# A nanobody against a bacterial cupin domain

The target is a bacterial protein containing a cupin type-2 domain.

Target sequence: MEVIFVKVVKRSEIDTKSSLSVVITKDNAGAENCQAGIGRLQVGKSVPGEGFSKHPTEEICLILKGKIKVETQDKVEYISEGDLVFIPKNEEHKNTNIGDVEAEIFWVTSPPTL

The binder is a nanobody, numbered sequentially along its chain, as is the target.

Starting design: DVQLQESGGGLVQAGGSLRLSCAASGSLSDFVAVGWWRQAPGKEREFVARIGEKRSTYLADSVKGRFTISIDSAENTLALQMNRLKPEDTAVYYCFAAGINWYWGQGTQVTVSS

Folding the sequences together gives this model.
Amino acid sequence: MEVIFVKVVKRSEIDTKSSLSVVITKDNAGAENCQAGIGRLQVGKSVPGEGFSKHPTEEICLILKGKIKVETQDKVEYISEGDLVFIPKNEEHKNTNIGDVEAEIFWVTSPPTL
Amino acid sequence: DVQLQESGGGLVQAGGSLRLSCAASGSLSDFVAVGWWRQAPGKEREFVARIGEKRSTYLADSVKGRFTISIDSAENTLALQMNRLKPEDTAVYYCFAAGINWYWGQGTQVTVSS
Repeated sequence: MEVIFVKVVKRSEIDTKSSLSVVITKDNAGAENCQAGIGRLQVGKSVPGEGFSKHPTEEICLILKGKIKVETQDKVEYISEGDLVFIPKNEEHKNTNIGDVEAEIFWVTSPPTL
Repeated sequence: DVQLQESGGGLVQAGGSLRLSCAASGSLSDFVAVGWWRQAPGKEREFVARIGEKRSTYLADSVKGRFTISIDSAENTLALQMNRLKPEDTAVYYCFAAGINWYWGQGTQVTVSS
């Protein structure tokens, strides 16, 4: 049985150049049931660029910076700094940065897939 | 946006082998994770295999020892070598590539007859 310790990753250790940084994983922290990290989206950009996408995970996000339009098949939601978002497993969605700064999003997904 | 296209599916007898390929319109090395999920009739899509961060490989317990996942960087293709196939492996197999967004292929049918 492997001994698992509290893992701290300081904000200064996190790569700021990538659009997605996977920060807490099984490999670096022993996290068995989730993964967490930071996403970044440039002003005016959408993910995906066309249509919708989905992933086989539940996702909780906290908006650290910026303003995001979240579109699903049925709804449009507008979220900003400090807002929490839950995205159900396989929910088709599209995110667009509608603010004036690069968006930063803390995310947690379960199960781990990255 | 990235386009993914699977190939290599087909009908095979139990104990046989198939090799699936996934071609991508963008560089597979730009993604945090690439891999395969599958969906049998009447079931939810389930994880098969992925190559994750730092080129780590993960396989579902049900396919360990039988399936191998690889990337051909020169051809920019993702492959799934499937050996010792069982009727339970019958499914549509979907290629995926994930970073800030998830991209899915259209799927390729694998049918394993007894």

The site combines strand residues of the target, including L20, V22, G39 and V47, with loops bearing D27, P48 to P56, K89 and P112 to L114. All structures and outcomes here come from computation, not experiment. Each trial mutates the incumbent, the best design so far, and is judged against it.

## I100W

The binder's I100, in CDR3, rests against the target's S19, G39 and V47. The predicted contest between I100W and the incumbent is a tie. Tryptophan reaches the target's L20 and I105 as well as G39 and V47. However, the binder's V32 leaves L20 and its hydrogen bonds rearrange, which may offset the broader contact.

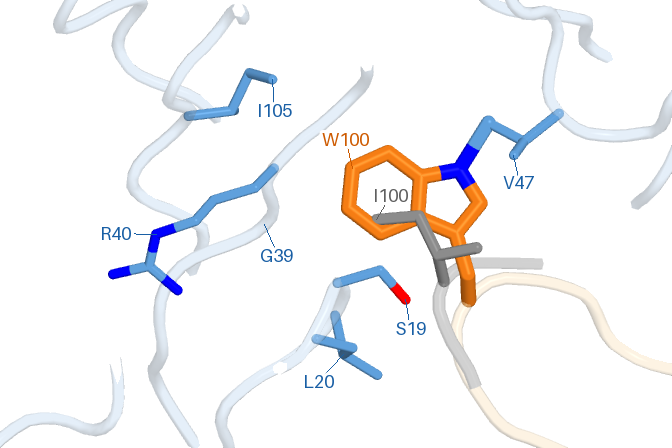
I100W near the target's S19, G39, V47 and I105, with the old side chain gray, the new one orange and target residues blue. In every panel, a dashed line is a polar contact in that particular model; the text follows the consensus of the predictions, so the two can differ.

## I100E

I100E puts a charge where isoleucine meets the target's S19, G39 and V47. The variant is predicted to perform like the incumbent. Glutamate gives up G39 and V47 but hydrogen-bonds to S19, apparently trading nonpolar contact for polar.

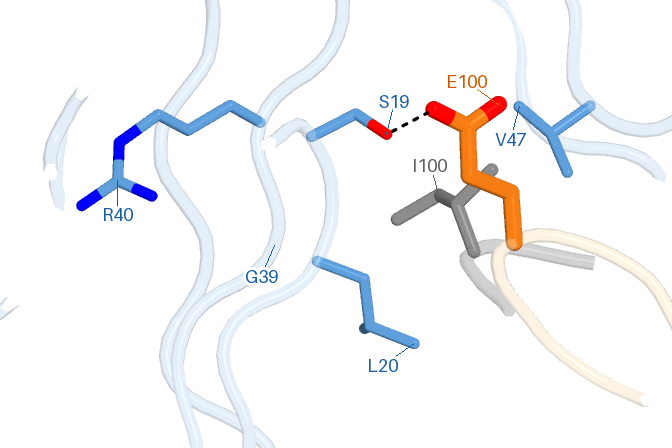
I100E beside the target's S19, G39 and V47.

## R50W+S56H+Y58N

In the binder's CDR2, R50 hydrogen-bonds to the backbone of the target's T113, while S56 grazes the target's D27 and Y58 hydrogen-bonds to it. Swapping in R50W+S56H+Y58N is expected to leave a much weaker binder. No reliable bound arrangement emerges. Losing R50's hydrogen bond may contribute, but the mutations cannot be separated.

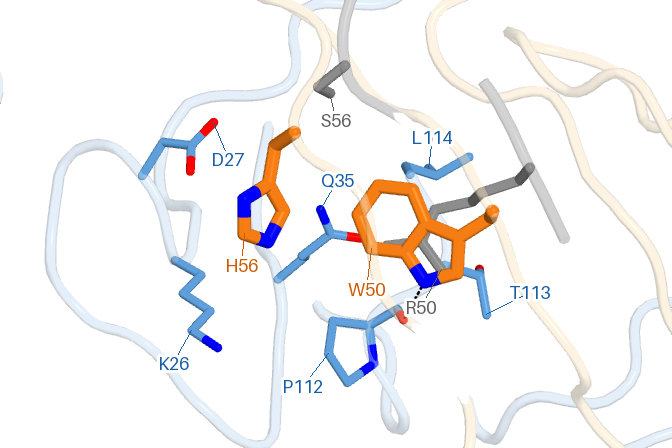
R50W and S56H near the target's D27 and T113.

## R50F+Y58R+G99M

These mutations replace the binder's hydrogen-bonding partners for the target's T113 and D27, along with CDR3's G99, which brushes the target's L20. The variant is predicted to fall far below the incumbent, and its placement is uncertain. Phenylalanine cannot reproduce arginine's hydrogen bond and methionine needs more room than glycine, so several causes are plausible.

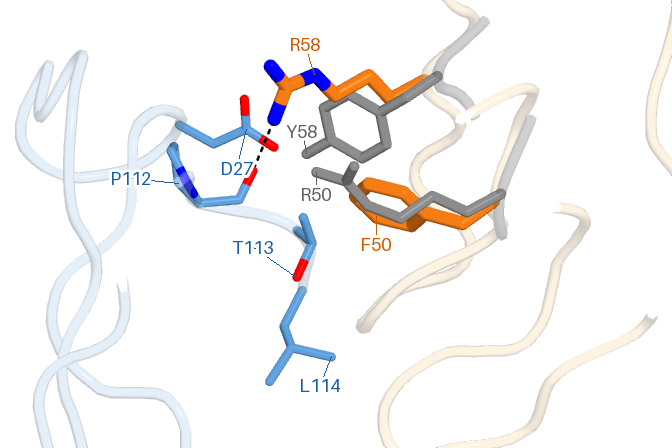
R50F and Y58R near the target's D27, T113 and L114.

## N101R

The binder's N101, in CDR3, lies against the target's V47 and P48 and hydrogen-bonds to its S53. N101R renders the binder far less potent in the prediction, with no dependable bound model. A long, charged side chain may simply not fit here.

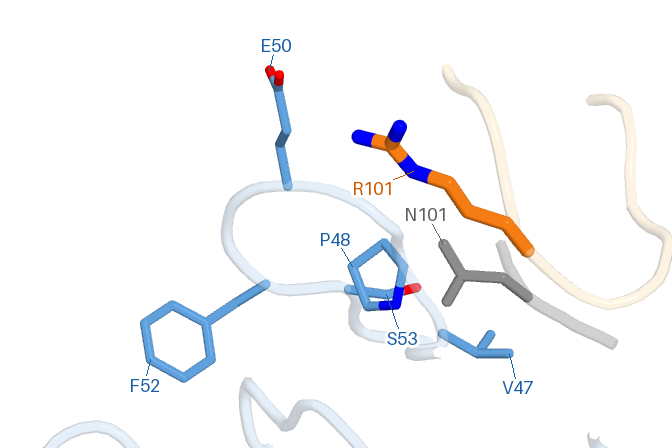
N101R among the target's V47, P48 and S53.

## R50D+S56R+G99N

The binder's R50 holds the backbone of the target's T113, while S56 and G99 lightly touch the target's D27 and L20. For R50D+S56R+G99N, the computed result is a large loss of binding, with no trustworthy placement. Aspartate could be repelled by the target's D27, although no mutation is isolated.

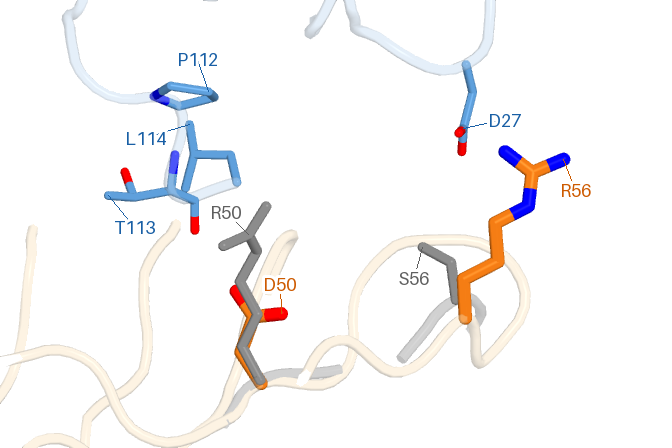
R50D and S56R, laid onto the earlier design's pose, near the target's D27 and T113.

## V32P

The binder's V32, in CDR1, nestles against the target's L20, V22 and L114. Between V32P and the incumbent, the predicted advantage goes to the incumbent. Proline only skims those residues, and the binder's I100 loses the target's G39. Valine's branched side chain probably fills this hydrophobic patch better.

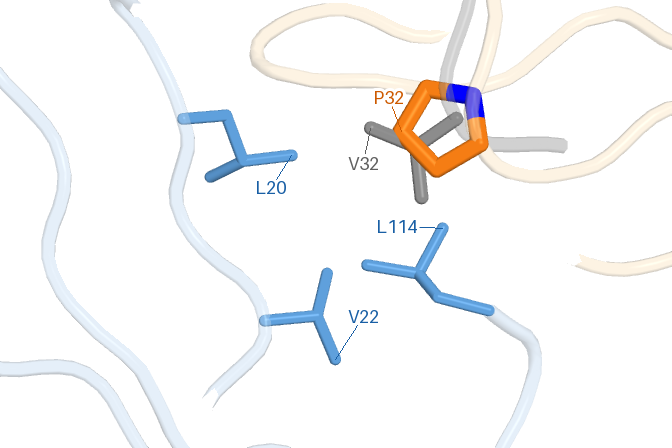
V32P facing the target's L20, V22 and L114.

## Y58L

Y58L replaces the CDR2 tyrosine that hydrogen-bonds to the target's D27. The variant is predicted to outperform the incumbent and takes its place.

Leucine itself only brushes the target's P112 and T113, but its neighbors shift. The binder's F47 now meets T113, while its R50 and W102 move from T113 to the target's L114, R50 by a backbone hydrogen bond. The gain probably comes from this resettling around the target's C-terminus.

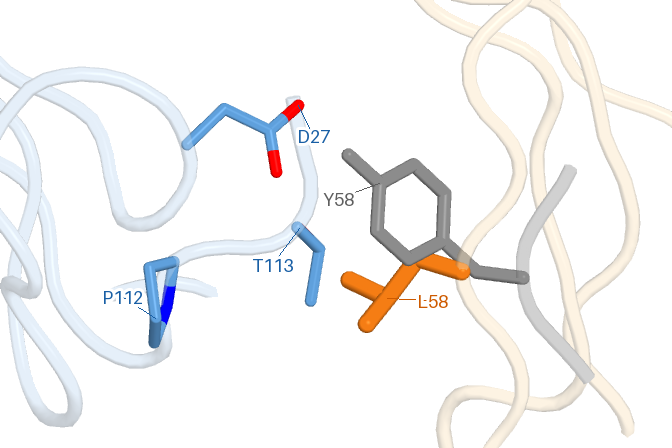
Y58L near the target's D27, P112 and T113.

## W102T

The binder's W102, in CDR3, lies against the target's H55, P56 and L114. Swapping in W102T is expected to weaken binding greatly, and no credible complex results. Threonine is probably too small to bridge the two loops that the indole ring touches.

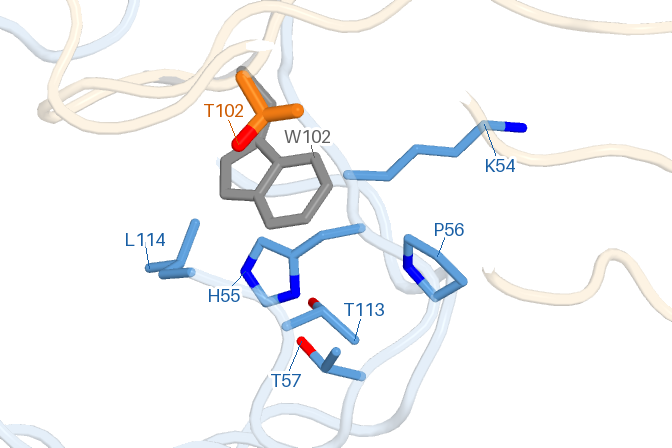
W102T near the target's H55, P56 and L114.

## G99E+N101W+W102F

In the binder's CDR3, G99 skims the target's L20, N101 meets its V47, P48 and S53, and W102 meets its H55, P56 and L114. Carrying G99E+N101W+W102F, the binder is predicted to fall well short of the incumbent, with its position unresolved. Added bulk at 99 and 101 or the smaller ring at 102 could each be responsible.

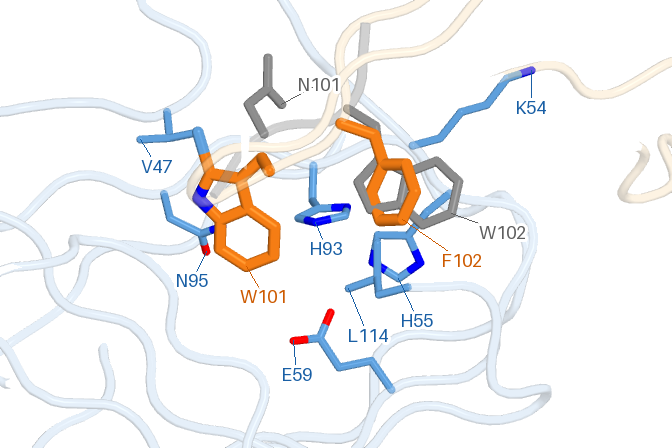
N101W and W102F near the target's V47, H55 and L114.

## L58I

The binder's L58 lightly touches the target's P112 and T113. L58I may render the binder less potent than the incumbent, the model indicates. Isoleucine keeps no consistent contact with the target. Since the two residues are isomers, the position of the branch seems to matter more than hydrophobicity alone.

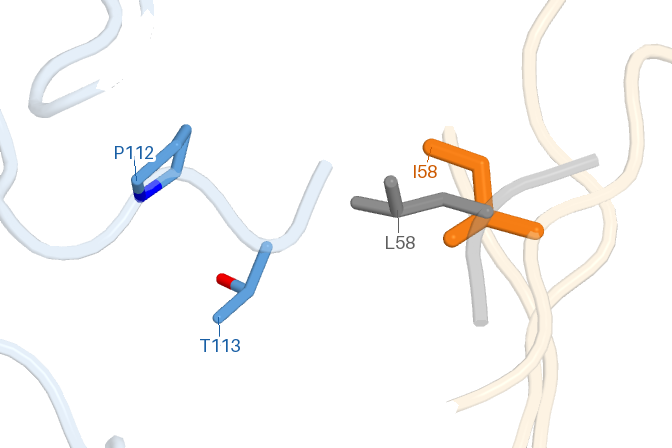
L58I beside the target's P112 and T113.

## A33I+L58F+G99W

The binder's A33, in CDR1, sits against the target's L114, while L58 grazes the target's P112 and T113, and G99 its L20. The predicted result for A33I+L58F+G99W is a heavy loss, without a reliable bound model. All three mutations add bulk, so crowding is plausible, though its location is unknown.

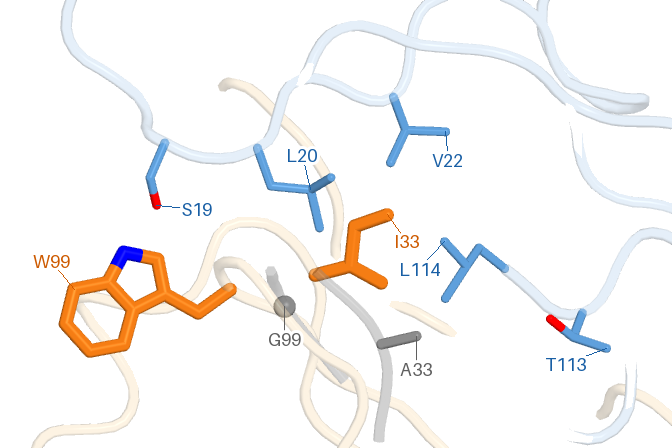
A33I and G99W near the target's L20, V22 and L114.

## V32T+F96Y+W102D

The binder's V32 contacts the target's L20 and V22, F96 skims its T113, and W102 spans its H55, P56 and L114. Against V32T+F96Y+W102D, the incumbent has a large predicted advantage, and the variant cannot be placed with assurance. Each mutation adds polarity at a largely nonpolar contact. W102D is a suspect, given the result for W102T, but is not isolated.

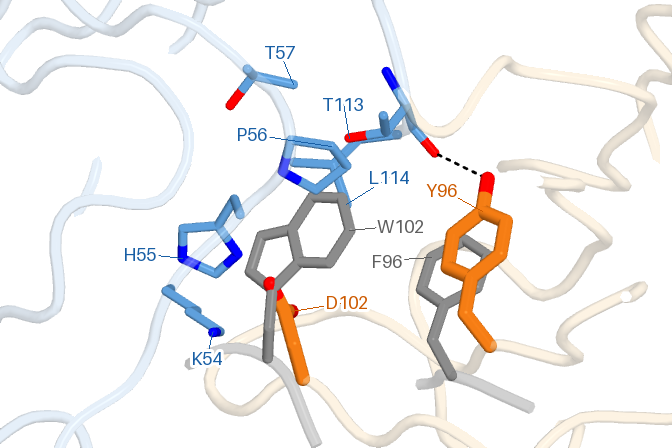
W102D and F96Y near the target's H55, P56 and T113.

## F96L

The binder's F96, at the base of CDR3, makes slight contact with the target's T113. With F96L, the binder is predicted to underperform the incumbent. Leucine has no lasting target contact. So small a change explains little, and the ring may also support neighboring binder residues.

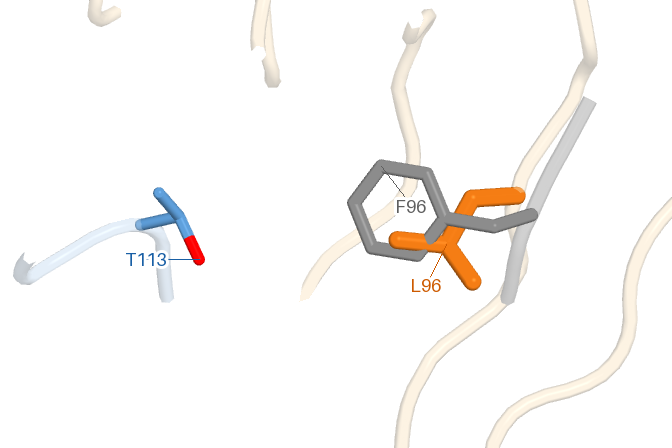
F96L near the target's T113.

## S56R

The binder's S56 just reaches the target's D27. Swapping in S56R is expected to leave an equally good binder, so the incumbent stays. Arginine lies against D27, and the binder's R50 gains a salt bridge to that aspartate. The cost of stripping water from these charges may cancel their attraction.

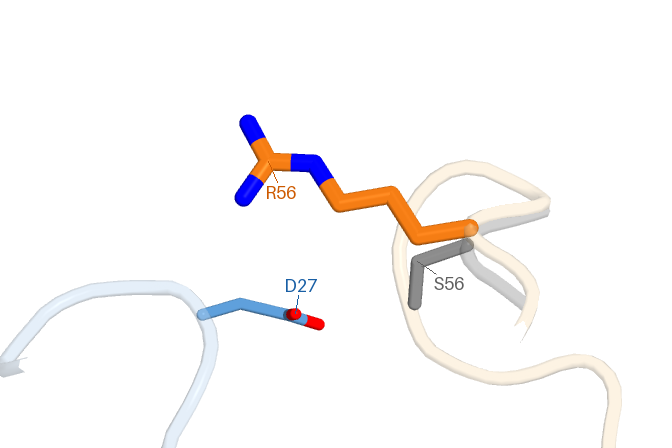
S56R beside the target's D27.

## A33P

The binder's A33 sets its methyl group against the target's L114. Carrying A33P, the binder trails the incumbent by a wide predicted margin and finds no convincing placement. Proline removes a backbone amide hydrogen and restricts the chain, which may distort the end of CDR1.

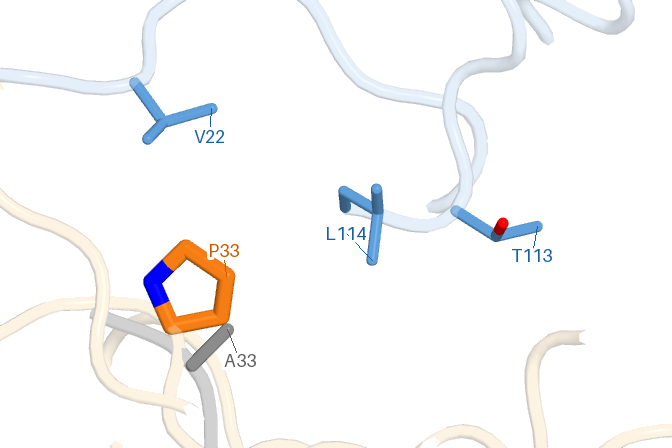
A33P near the target's V22, T113 and L114.

## W102L

W102L puts an aliphatic side chain where the binder's tryptophan meets the target's H55, P56 and L114. The mutation is predicted to make the binder far less potent, leaving the complex ill defined. Together with W102T, this suggests that the position needs the broad, flat indole and that hydrophobicity is not enough.

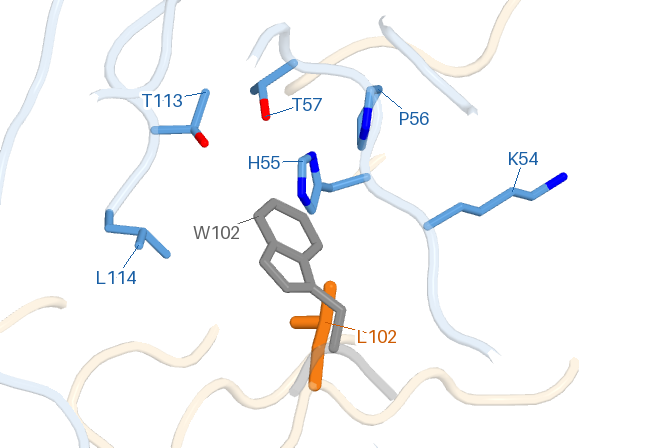
W102L near the target's H55, P56 and L114.

## T57I+I100W+N101G

The binder's T57, in CDR2, has no persistent target contact. Its I100 now touches the target's S19 and V47, and N101 lies against V47 and P48 while hydrogen-bonding to the target's S53. The computed result for T57I+I100W+N101G is a gain in binding, and the variant becomes the incumbent.

W100 spreads across the target's G39, R40, L41, V47 and I105. G101 only grazes V47 and S53, but the backbone of the binder's W102 now hydrogen-bonds to S53, and its Y103 meets the target's P48. I57 stays out of steady contact. Because I100W alone tied in the starting design, glycine may give the ring room to settle, but contributions from T57I or the inherited Y58L cannot be excluded.

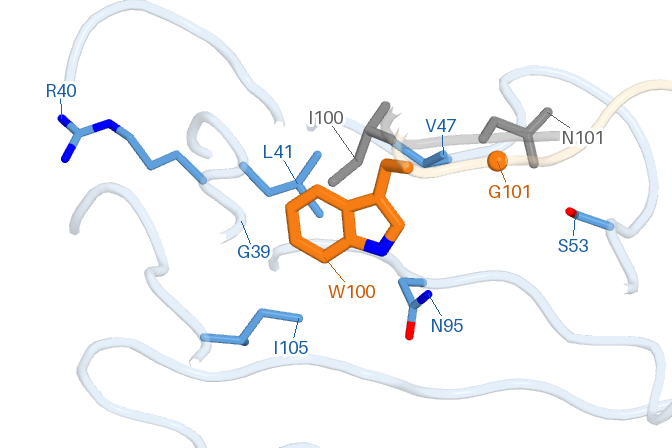
I100W and N101G among the target's G39, R40, L41, V47, S53 and I105.

## What this target wants from a binder

The best design carries T57I+Y58L+I100W+N101G. It is predicted to bind far better than the starting design, with moderate confidence in the modelled interface.

Final design: DVQLQESGGGLVQAGGSLRLSCAASGSLSDFVAVGWWRQAPGKEREFVARIGEKRSILLADSVKGRFTISIDSAENTLALQMNRLKPEDTAVYYCFAAGWGWYWGQGTQVTVSS

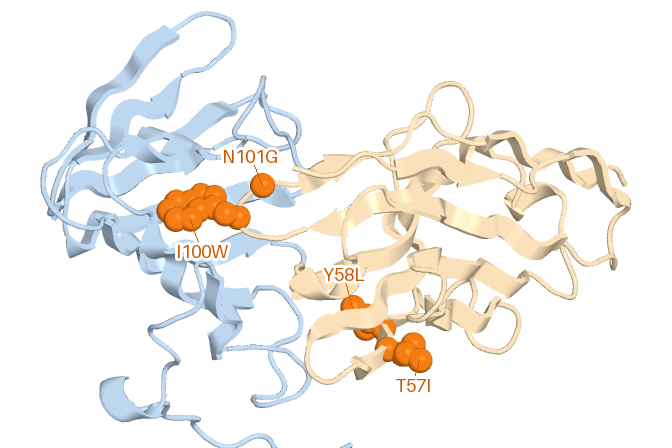
The final complex, with the target pale blue, the binder pale orange and side chains that differ from the start as orange spheres.

The predictions favor an interface carried by CDR3, with tryptophan at binder position 102 bridging the target's H55, P56 and L114. Tryptophan at 100 and glycine at 101 are favored as a package with I57. In CDR1, valine at 32 suits the target's L20 and V22, and alanine at 33 suits its L114. Leucine is preferred to tyrosine or isoleucine at 58, and phenylalanine to leucine at 96.

The binder's R50, which hydrogen-bonds to the target's C-terminal backbone, and its G99 seem worth keeping, although they were changed only in combinations. The modelled framework also contributes: W37 and W104 lie against the target's P56, D1 hydrogen-bonds to the backbone of its G49 and E50, and E44 pairs with its K89.

The predictions disfavor proline at binder positions 32 and 33, arginine at 101 and smaller side chains at 102. Extra charge at 56 or 100 is tolerated but brings no predicted gain.